User: How does this starting nanobody sit on its target, a bacterial DUF1905 domain-containing protein?

Target: MKPKTYTFKAKLWIYPGNTAWHFVTINKVLAKKINDDRMEPRGGWGSIPMTVSVGDTVWDTSIFWSKDGTFLLPIKNEVRKKEGIYADDTVHVTLATRHR

Starting nanobody: QVQLVESGGGVVQTGDSLMLSCTVSGHTSSIASVGWFRQTPRKQREFVAAINVILDKTIYGNSVKGRFTVSRDNAKNMVYLRMNSLKPEDTAVYFCAVLLEFTDEQDRAELYDYWGQGTQVTVSS

Structure prediction before any mutation:
């Protein structure tokens, strides 16, 4: 079965507090489409496994459902350093569904 | 480096409650989740529960859902496992572990980066 892909742009932001974690938000419209395209139940955290592409970097992670109807995508430090992206930058993201 | 210390294990009776603590120290800013696993001599480590310490999301293994609760105290860098309605089948060494990566596979022990030494819980008939 072929992976489904989704492409979008979003602002990179830092989770408030003393953590180093950075996220992009998948807006409500795209989040609904991703949910509607699924035939499988969500994981225990309402998460969906994804292969992510930003610039020349590809890695595996998950997107995490938020109670406001969006998903959060973590962008780990090694990707940010390799691609030279910082908080408040607009990031061009491609997601592809994957099996766990 | 991250260090983990479990405490609160002991011998209890069927039906009792017990709370385990996991003290997390060292370089904690990159931690995504803390998980609880348990081990008996004949079986692979079994997933018990996990909490994502950034998003405050929790999950539970099927055998403990409804009986166990994981929680955290941010100010103290502590994670707790409250175990209610204990059964002899819950007898095991309980480990806490740290995951430095966001994943939906937090139930996979092999993905965890740092482990505590474990604490024994024994539930008598």
């Amino acid at each position: 079965m072929k992976p489904k892909t989704y492409t979008f742009k979003a602002k990179l932001w830092i989770y408030p507090g003393n953590t180093a974690w950075h996220f992009v938000t998948i807006n409500k419209v795209l989040a609904k489409k991703i949910n509607d395209d699924r035939m499988e139940p969500r994981g225990g955290w309402g998460s969906i496994p994804m292969t992510v592409s930003v610039g020349d970097t590809v890695w595996d992670t998950s997107i995490f459902w938020s109670k406001d109807g969006t998903f959060l995508l973590p962008i780990k430090n090694e990707v940010r350093k390799k691609e030279g992206i910082y908080a408040d930058d607009t990031v061009h993201v491609t997601l592809a569904t994957r099996h766990r | 480096q991250v260090q983990l210390v479990e405490s609160g294990g002991g011998v209890v009776q069927t039906g009792d409650s017990l709370m385990l603590s996991c003290t997390v120290s060292g370089h904690t800013s990159s931690i995504a989740s803390v998980g609880w696993f348990r081990q008996t001599p004949r079986k692979q480590r079994e997933f018990v529960a996990a909490i994502n310490v950034i998003l405050d999301k929790t999950i539970y293994g099927n055998s403990v859902k409804g009986r166990f609760t994981v929680s955290r105290d941010n100010a103290k860098n502590m994670v707790y496992l409250r175990m209610n309605s204990l059964k002899p089948e819950d007898t095991a060494v309980y480990f806490c572990a740290v995951l430095l990566e966001f994943t939906d596979e937090q139930d996979r022990a092999e993905l965890y980066d740092y482990w505590g030494q474990g604490t024994q819980v024994t539930v008598s008939s």

Expert: The binder's Ile54 in CDR2 lies against target Tyr15, Thr19, Trp21 and Phe23, and its Phe102 in CDR3 against target Trp21, Phe23, Phe64 and Pro74. Binder Asn52, Lys57, Ile59 and Gln106 gather around target Trp45, while binder Asp107 forms a salt bridge with target Arg100. Numbering is sequential along each chain, not an antibody scheme. All structures and outcomes here are computed predictions, untested by experiment.

User: Can I order serine 29 to phenylalanine with aspartate 104 to asparagine without losing binding?

Expert: No, binding is predicted to drop. Binder Ser29 hydrogen-bonds to target Thr19, and binder Asp104 to target Ser62 and Arg100. Removing a negative charge beside that arginine may hurt, but this candidate cannot be placed reliably. The start remains the running best.

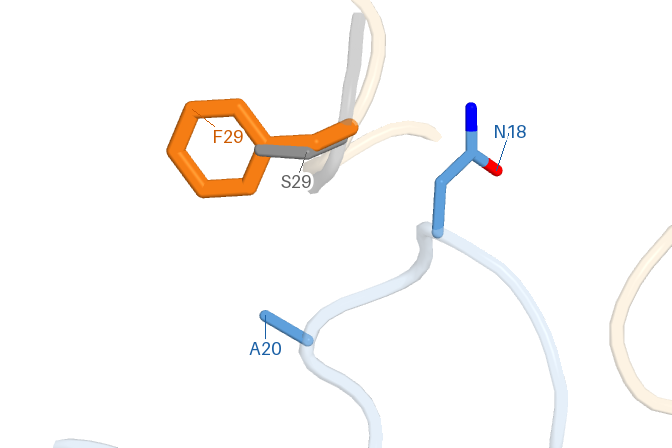
Serine 29 to phenylalanine, overlaid on the earlier pose, with the old side chain gray, the new orange, and target Asn18 and Ala20 blue. Each close-up shows one of several predicted models, with close polar atoms joined by dashes; some don't hold up in repeat predictions, and the text doesn't count them.

User: Is threonine 58 to valine with isoleucine 59 to proline worse than the running best?

Expert: Yes, it is predicted to be worse and is dropped. Binder Ile59 rests against target Trp45, which binder Thr58 only grazes. No dependable pose emerges; proline, lacking a backbone NH, may distort this stretch.

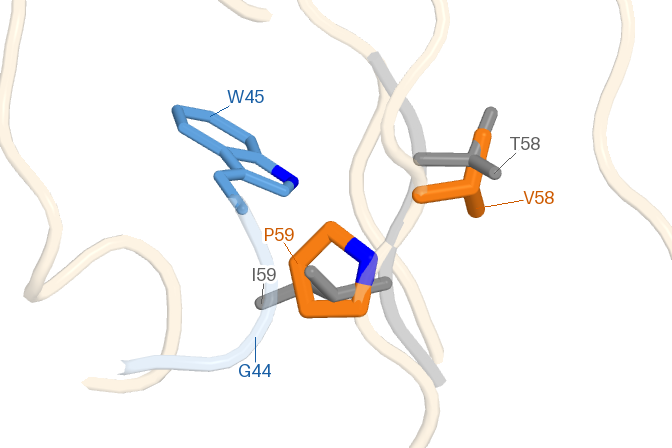
Threonine 58 to valine and isoleucine 59 to proline, overlaid on the earlier pose, with target Gly44 and Trp45.

User: Say we engineer in alanine 50 to tryptophan and lysine 57 to leucine. Gain, loss, or no real change?

Expert: A predicted loss, so the start stands. Both original residues adjoin target Trp45, and the lysine hydrogen-bonds to the backbone of target Trp65. Leucine's side chain cannot make that bond and tryptophan may crowd the site, though the new placement is uncertain.

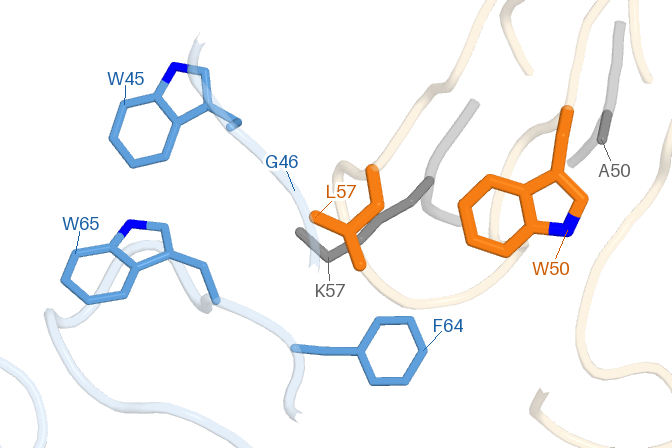
Alanine 50 to tryptophan and lysine 57 to leucine, with target Trp45, Gly46, Phe64 and Trp65.

User: Would isoleucine 31 to leucine with glutamine 106 to phenylalanine be a gain or a loss?

Expert: A predicted gain, making this the running best. Binder Leu31 only brushes target Thr19 and Trp21. Binder Phe106 covers target Gly44 as well as Trp45, which the glutamine already met. Binder Ala50, Leu55 and Thr103 also gain contacts with that tryptophan. An aromatic ring plausibly suits this flat patch, though neither mutation is tried alone.

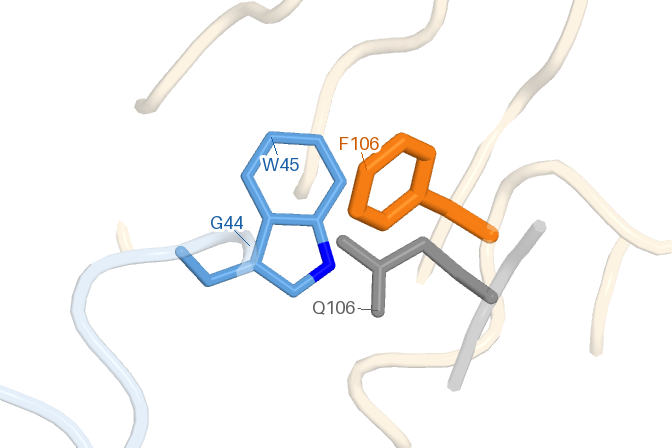
Glutamine 106 to phenylalanine, with target Gly44 and Trp45.

User: How would you describe the impact of leucine 31 to tryptophan with isoleucine 54 to lysine?

Expert: Strongly negative in the prediction, so neither is kept. The candidate has no convincing pose. Binder Ile54 sits among the target's aromatic rings, where burying a charge is probably costly, and tryptophan may be too bulky at 31.

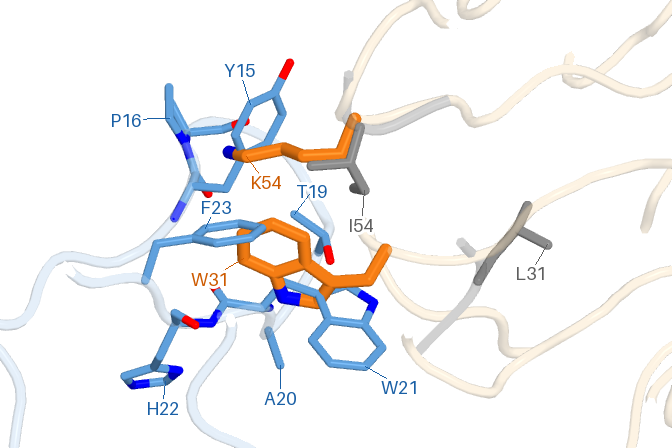
Leucine 31 to tryptophan and isoleucine 54 to lysine, overlaid on the earlier pose, with target residues including Tyr15, Trp21 and Phe23.

User: Isoleucine 54 to arginine with phenylalanine 102 to tyrosine would impair recognition. True?

Expert: True, the predicted impairment is severe, and the running best stays. Both original residues lean on target Trp21 and Phe23. Their replacements cannot be located reliably, but a charge and a hydroxyl probably suit that nonpolar surface poorly.

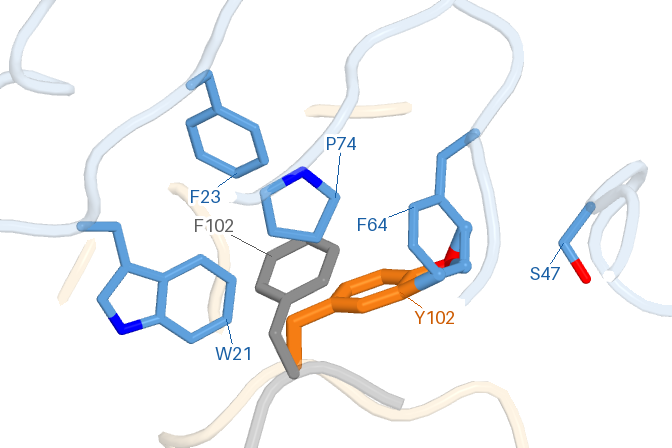
Phenylalanine 102 to tyrosine, with target Trp21, Phe23, Ser47, Phe64 and Pro74.

User: Can I order threonine 58 to isoleucine with leucine 100 to asparagine without worrying about binding?

Expert: Yes, binding is expected to hold steady, though the pair is not adopted. Binder residue 100 skims target Trp21 either way, and binder residue 58 loses only a marginal touch. Contacts from binder Ala50, Lys57 and Ile59 also disappear, so contacts alone don't explain the tie.

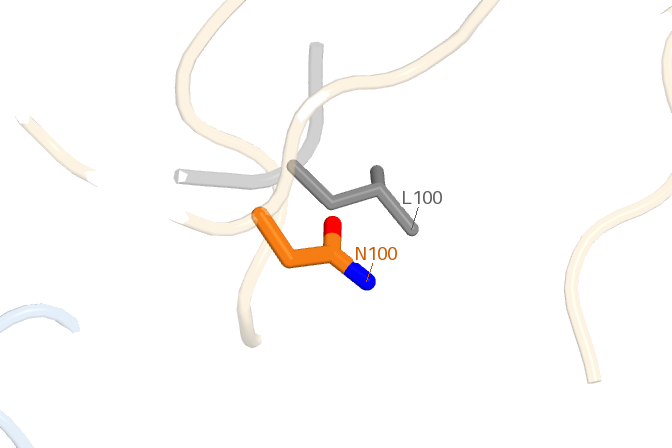
Leucine 100 to asparagine, with no target residue near enough to draw.

User: Is lysine 57 to histidine with threonine 58 to tryptophan worse than the running best?

Expert: No, they are predicted to be comparable, and the running best is unchanged. Binder His57 gives up lysine's hydrogen bonds to the target backbone, but stays against target Trp45 and reaches Lys67, perhaps an even trade. Binder Trp58 remains peripheral.

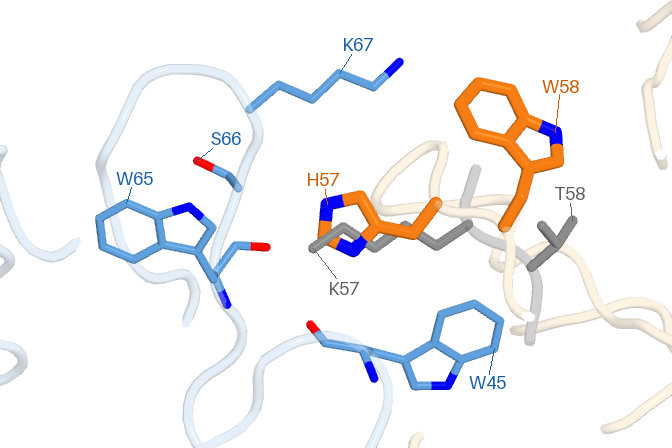
Lysine 57 to histidine and threonine 58 to tryptophan, with target Trp45, Trp65, Ser66 and Lys67.

User: Say we introduce leucine 31 to isoleucine and phenylalanine 106 to glutamate. Gain, loss, or no real change?

Expert: A large predicted loss, so both are discarded. There is no trustworthy pose. Position 31 merely reverts to its starting residue, which casts suspicion on replacing the ring against target Gly44 and Trp45 with a charge.

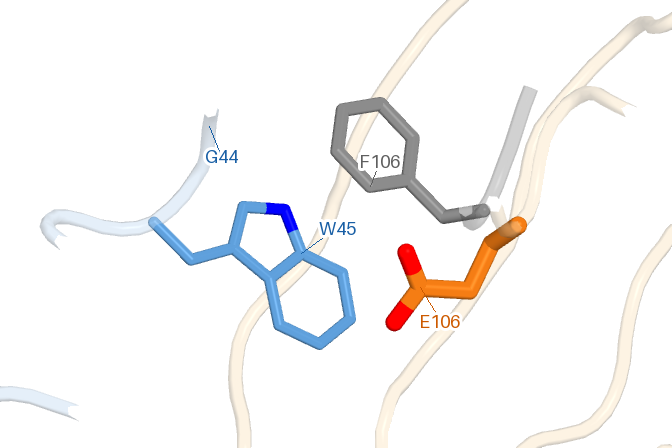
Phenylalanine 106 to glutamate, with target Gly44 and Trp45.

User: Would phenylalanine 102 to tyrosine with threonine 103 to valine be a gain or a loss?

Expert: A heavy predicted loss, and neither carries forward. The placement is unresolved. Tyrosine may push a hydroxyl into the target's aromatic cluster, and valine could disturb binder Thr103's hydrogen bond with target Trp45.

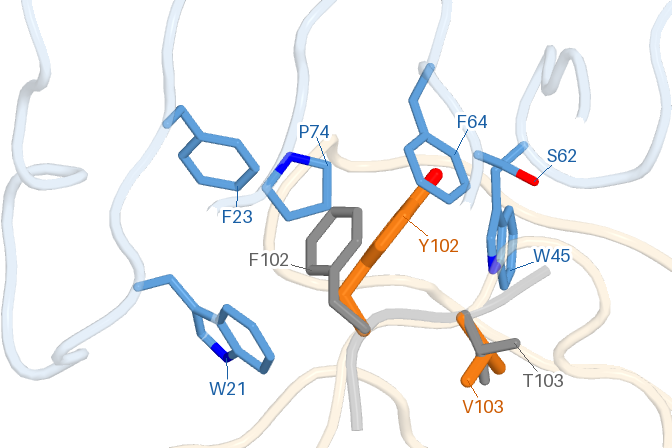
Phenylalanine 102 to tyrosine and threonine 103 to valine, overlaid on the earlier pose, with target residues including Trp21, Trp45 and Phe64.

User: What is the impact of leucine 31 to methionine with phenylalanine 102 to tyrosine?

Expert: Very negative, as modelled, so the running best holds. Again no pose is reliable. Binder Leu31 makes only glancing contact, whereas binder Phe102 nestles among target rings. Tyrosine there fares badly with three different partners, suggesting that its hydroxyl is the problem.

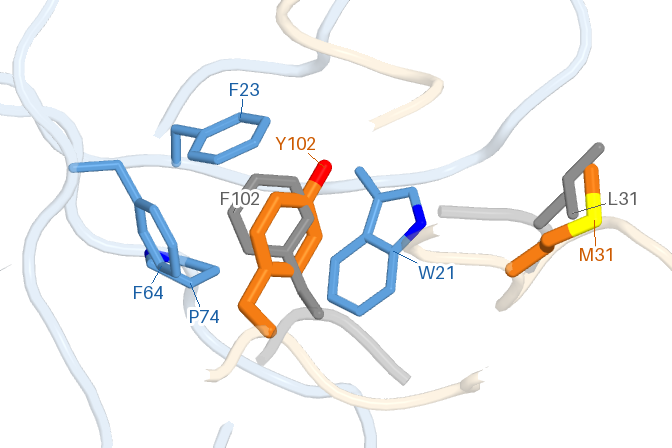
Leucine 31 to methionine and phenylalanine 102 to tyrosine, with target Trp21, Phe23, Phe64 and Pro74.

User: Serine 29 to leucine with asparagine 52 to histidine would impair recognition. True?

Expert: Not true; recognition is predicted to improve, and this becomes the running best. Binder Leu29 keeps serine's backbone bond to target Ala20, settles against target Asn18 and Thr19, and hydrogen-bonds to the latter through backbone. Binder His52 meets target Trp45 as asparagine does, and binder Ile59 now reaches target Gly44. Broader coverage of these target loops may explain the pair's gain.

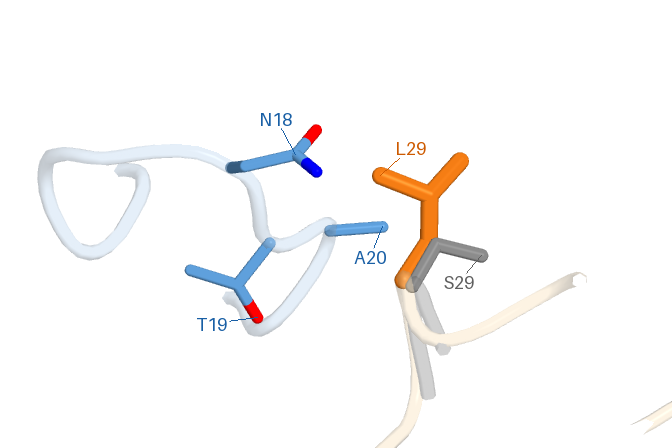
Serine 29 to leucine, with target Asn18, Thr19 and Ala20.

User: Can I order leucine 31 to isoleucine with alanine 32 to asparagine without losing binding?

Expert: No, predicted binding falls sharply, so the pair is dropped. In the running best, binder Leu31 makes a backbone hydrogen bond with target Trp21, and binder Ala32 fits against the same residue. The larger, polar asparagine may spoil that fit, although the new arrangement is unclear.

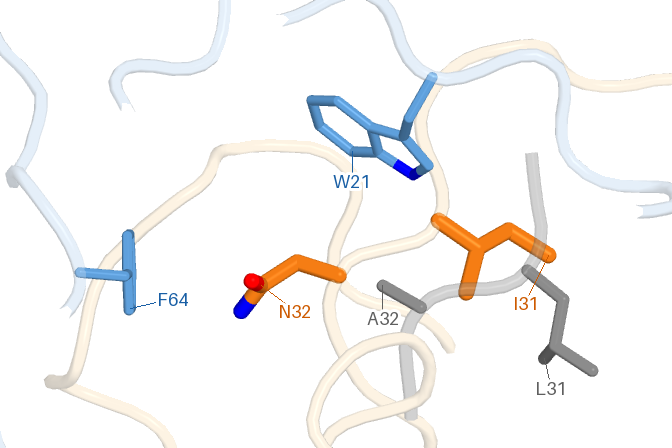
Leucine 31 to isoleucine and alanine 32 to asparagine, with target Trp21 and Phe64.

User: Is leucine 55 to phenylalanine with phenylalanine 102 to serine worse than the running best?

Expert: Yes, it is computed to be worse and is not kept. Binder Phe55 retains target Phe64 but trades Trp45 for Phe23. Binder Ser102 hardly reaches target Trp21, giving up the old ring's packing, and binder Lys57 loses its bonds to the target backbone. The new ring at 55 may partly compensate.

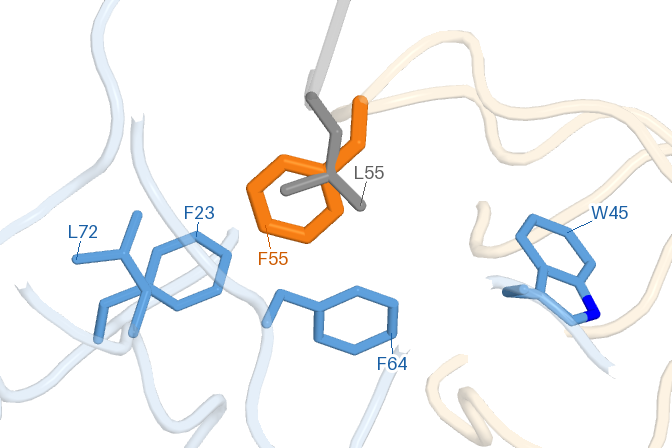
Leucine 55 to phenylalanine, with target Phe23, Trp45, Phe64 and Leu72.

User: Say we make alanine 32 to glutamate and threonine 58 to tyrosine. Gain, loss, or no real change?

Expert: A large predicted loss, leaving the running best in place. Neither new residue holds a stable contact. Alanine's fit against target Trp21 goes, as do hydrogen bonds from binder Leu29 and Ser30 to target Ala20 and Trp21. Since position 58 tolerates bulk in other candidates, glutamate displacing CDR1 is the likelier cause.

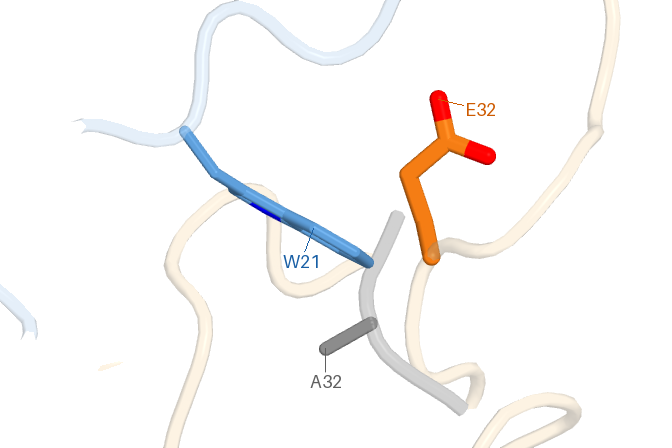
Alanine 32 to glutamate, with target Trp21.

User: Would leucine 29 to tyrosine with threonine 103 to leucine be a gain or a loss?

Expert: A steep predicted loss, so neither stays. Tyrosine may be too large for leucine's place against target Asn18 and Thr19, and the other mutation may disturb the bond to target Trp45. Without a credible pose, both ideas are tentative.

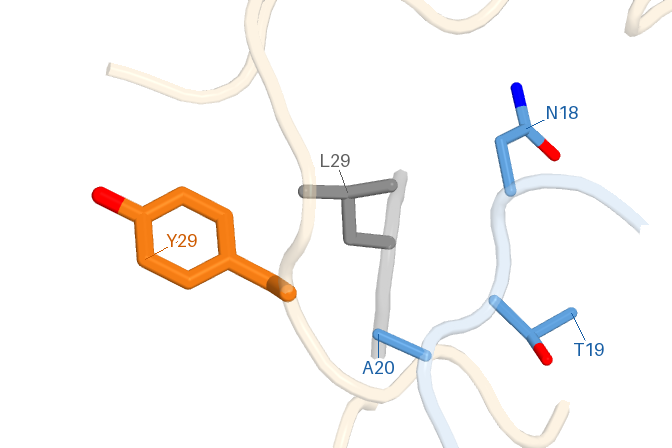
Leucine 29 to tyrosine, with target Asn18, Thr19 and Ala20.

User: How would you describe the impact of lysine 57 to aspartate with threonine 103 to isoleucine?

Expert: Positive in the prediction, giving a new running best. Binder Asp57 stays against target Trp45 but loses lysine's bonds to the target backbone. Binder Ile103 swaps a hydrogen bond for light contact with target Trp45 and Phe64, and binder Ile59 and Asp104 also shed contacts. These changes don't explain the gain.

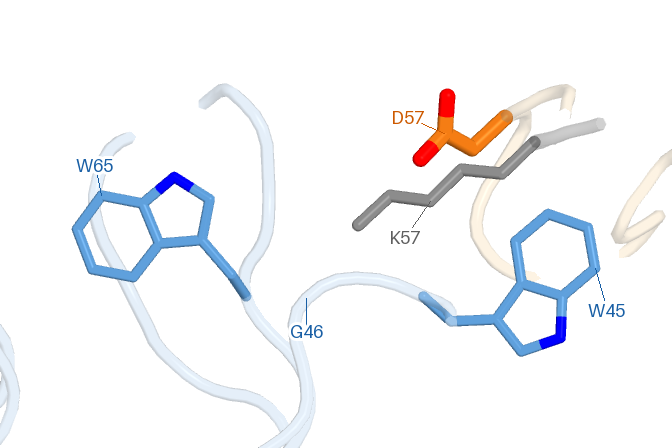
Lysine 57 to aspartate, with target Trp45, Gly46 and Trp65.

User: Isoleucine 54 to valine with leucine 100 to glycine would impair recognition. True?

Expert: True, a severe impairment is predicted, and the pair is rejected. Binder Val54 keeps the aromatic contacts but misses target Thr19, while binder Leu29 and Ser30 lose hydrogen bonds to target Thr19 and Trp21. Binder residue 100 still only grazes the target, but glycine might loosen CDR3.

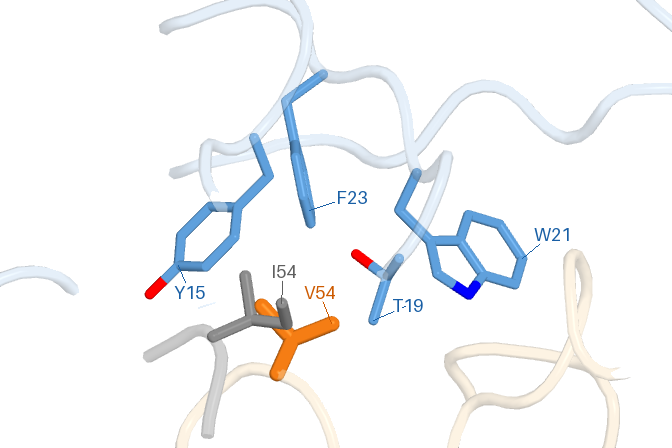
Isoleucine 54 to valine, with target Tyr15, Thr19, Trp21 and Phe23.

User: Which design comes out best overall?

Expert: This one: QVQLVESGGGVVQTGDSLMLSCTVSGHTLSLASVGWFRQTPRKQREFVAAIHVILDDTIYGNSVKGRFTVSRDNAKNMVYLRMNSLKPEDTAVYFCAVLLEFIDEFDRAELYDYWGQGTQVTVSS

It carries the new binder residues Leu29, Leu31, His52, Asp57, Ile103 and Phe106. It is predicted to bind far better than the start, with moderate confidence in the interface.

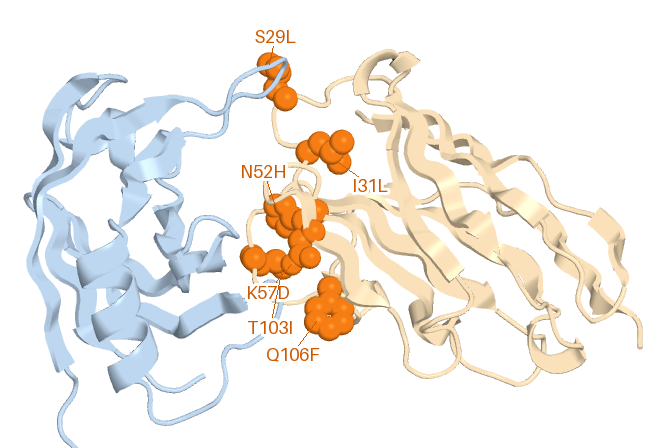
The whole final complex, target pale blue and binder pale orange, with side chains that differ from the start as orange spheres.

User: What does this target want from a binder?

Expert: The predictions favor nonpolar side chains on its aromatic surface: binder Ile54 and Phe102 against target Trp21 and Phe23, and binder Leu55 bridging target Phe64 and Trp45. They favor surrounding that Trp45 with binder Ala50, His52, Asp57, Ile59 and an aromatic Phe106. In CDR1, they prefer leucine at 29 and a small alanine at 32, with backbone hydrogen bonds along target Thr19 to Trp21. Binder Asp56 and Asp104 supply salt bridges to target Lys67 and Arg100.

Because the mutations come in pairs, individual preferences are inferences. Still, the predictions argue against charge at binder positions 54 and 106, tyrosine or serine at 102, larger polar residues at 32, aromatics at 29, and possibly tryptophan at 50, proline at 59 and glycine at 100.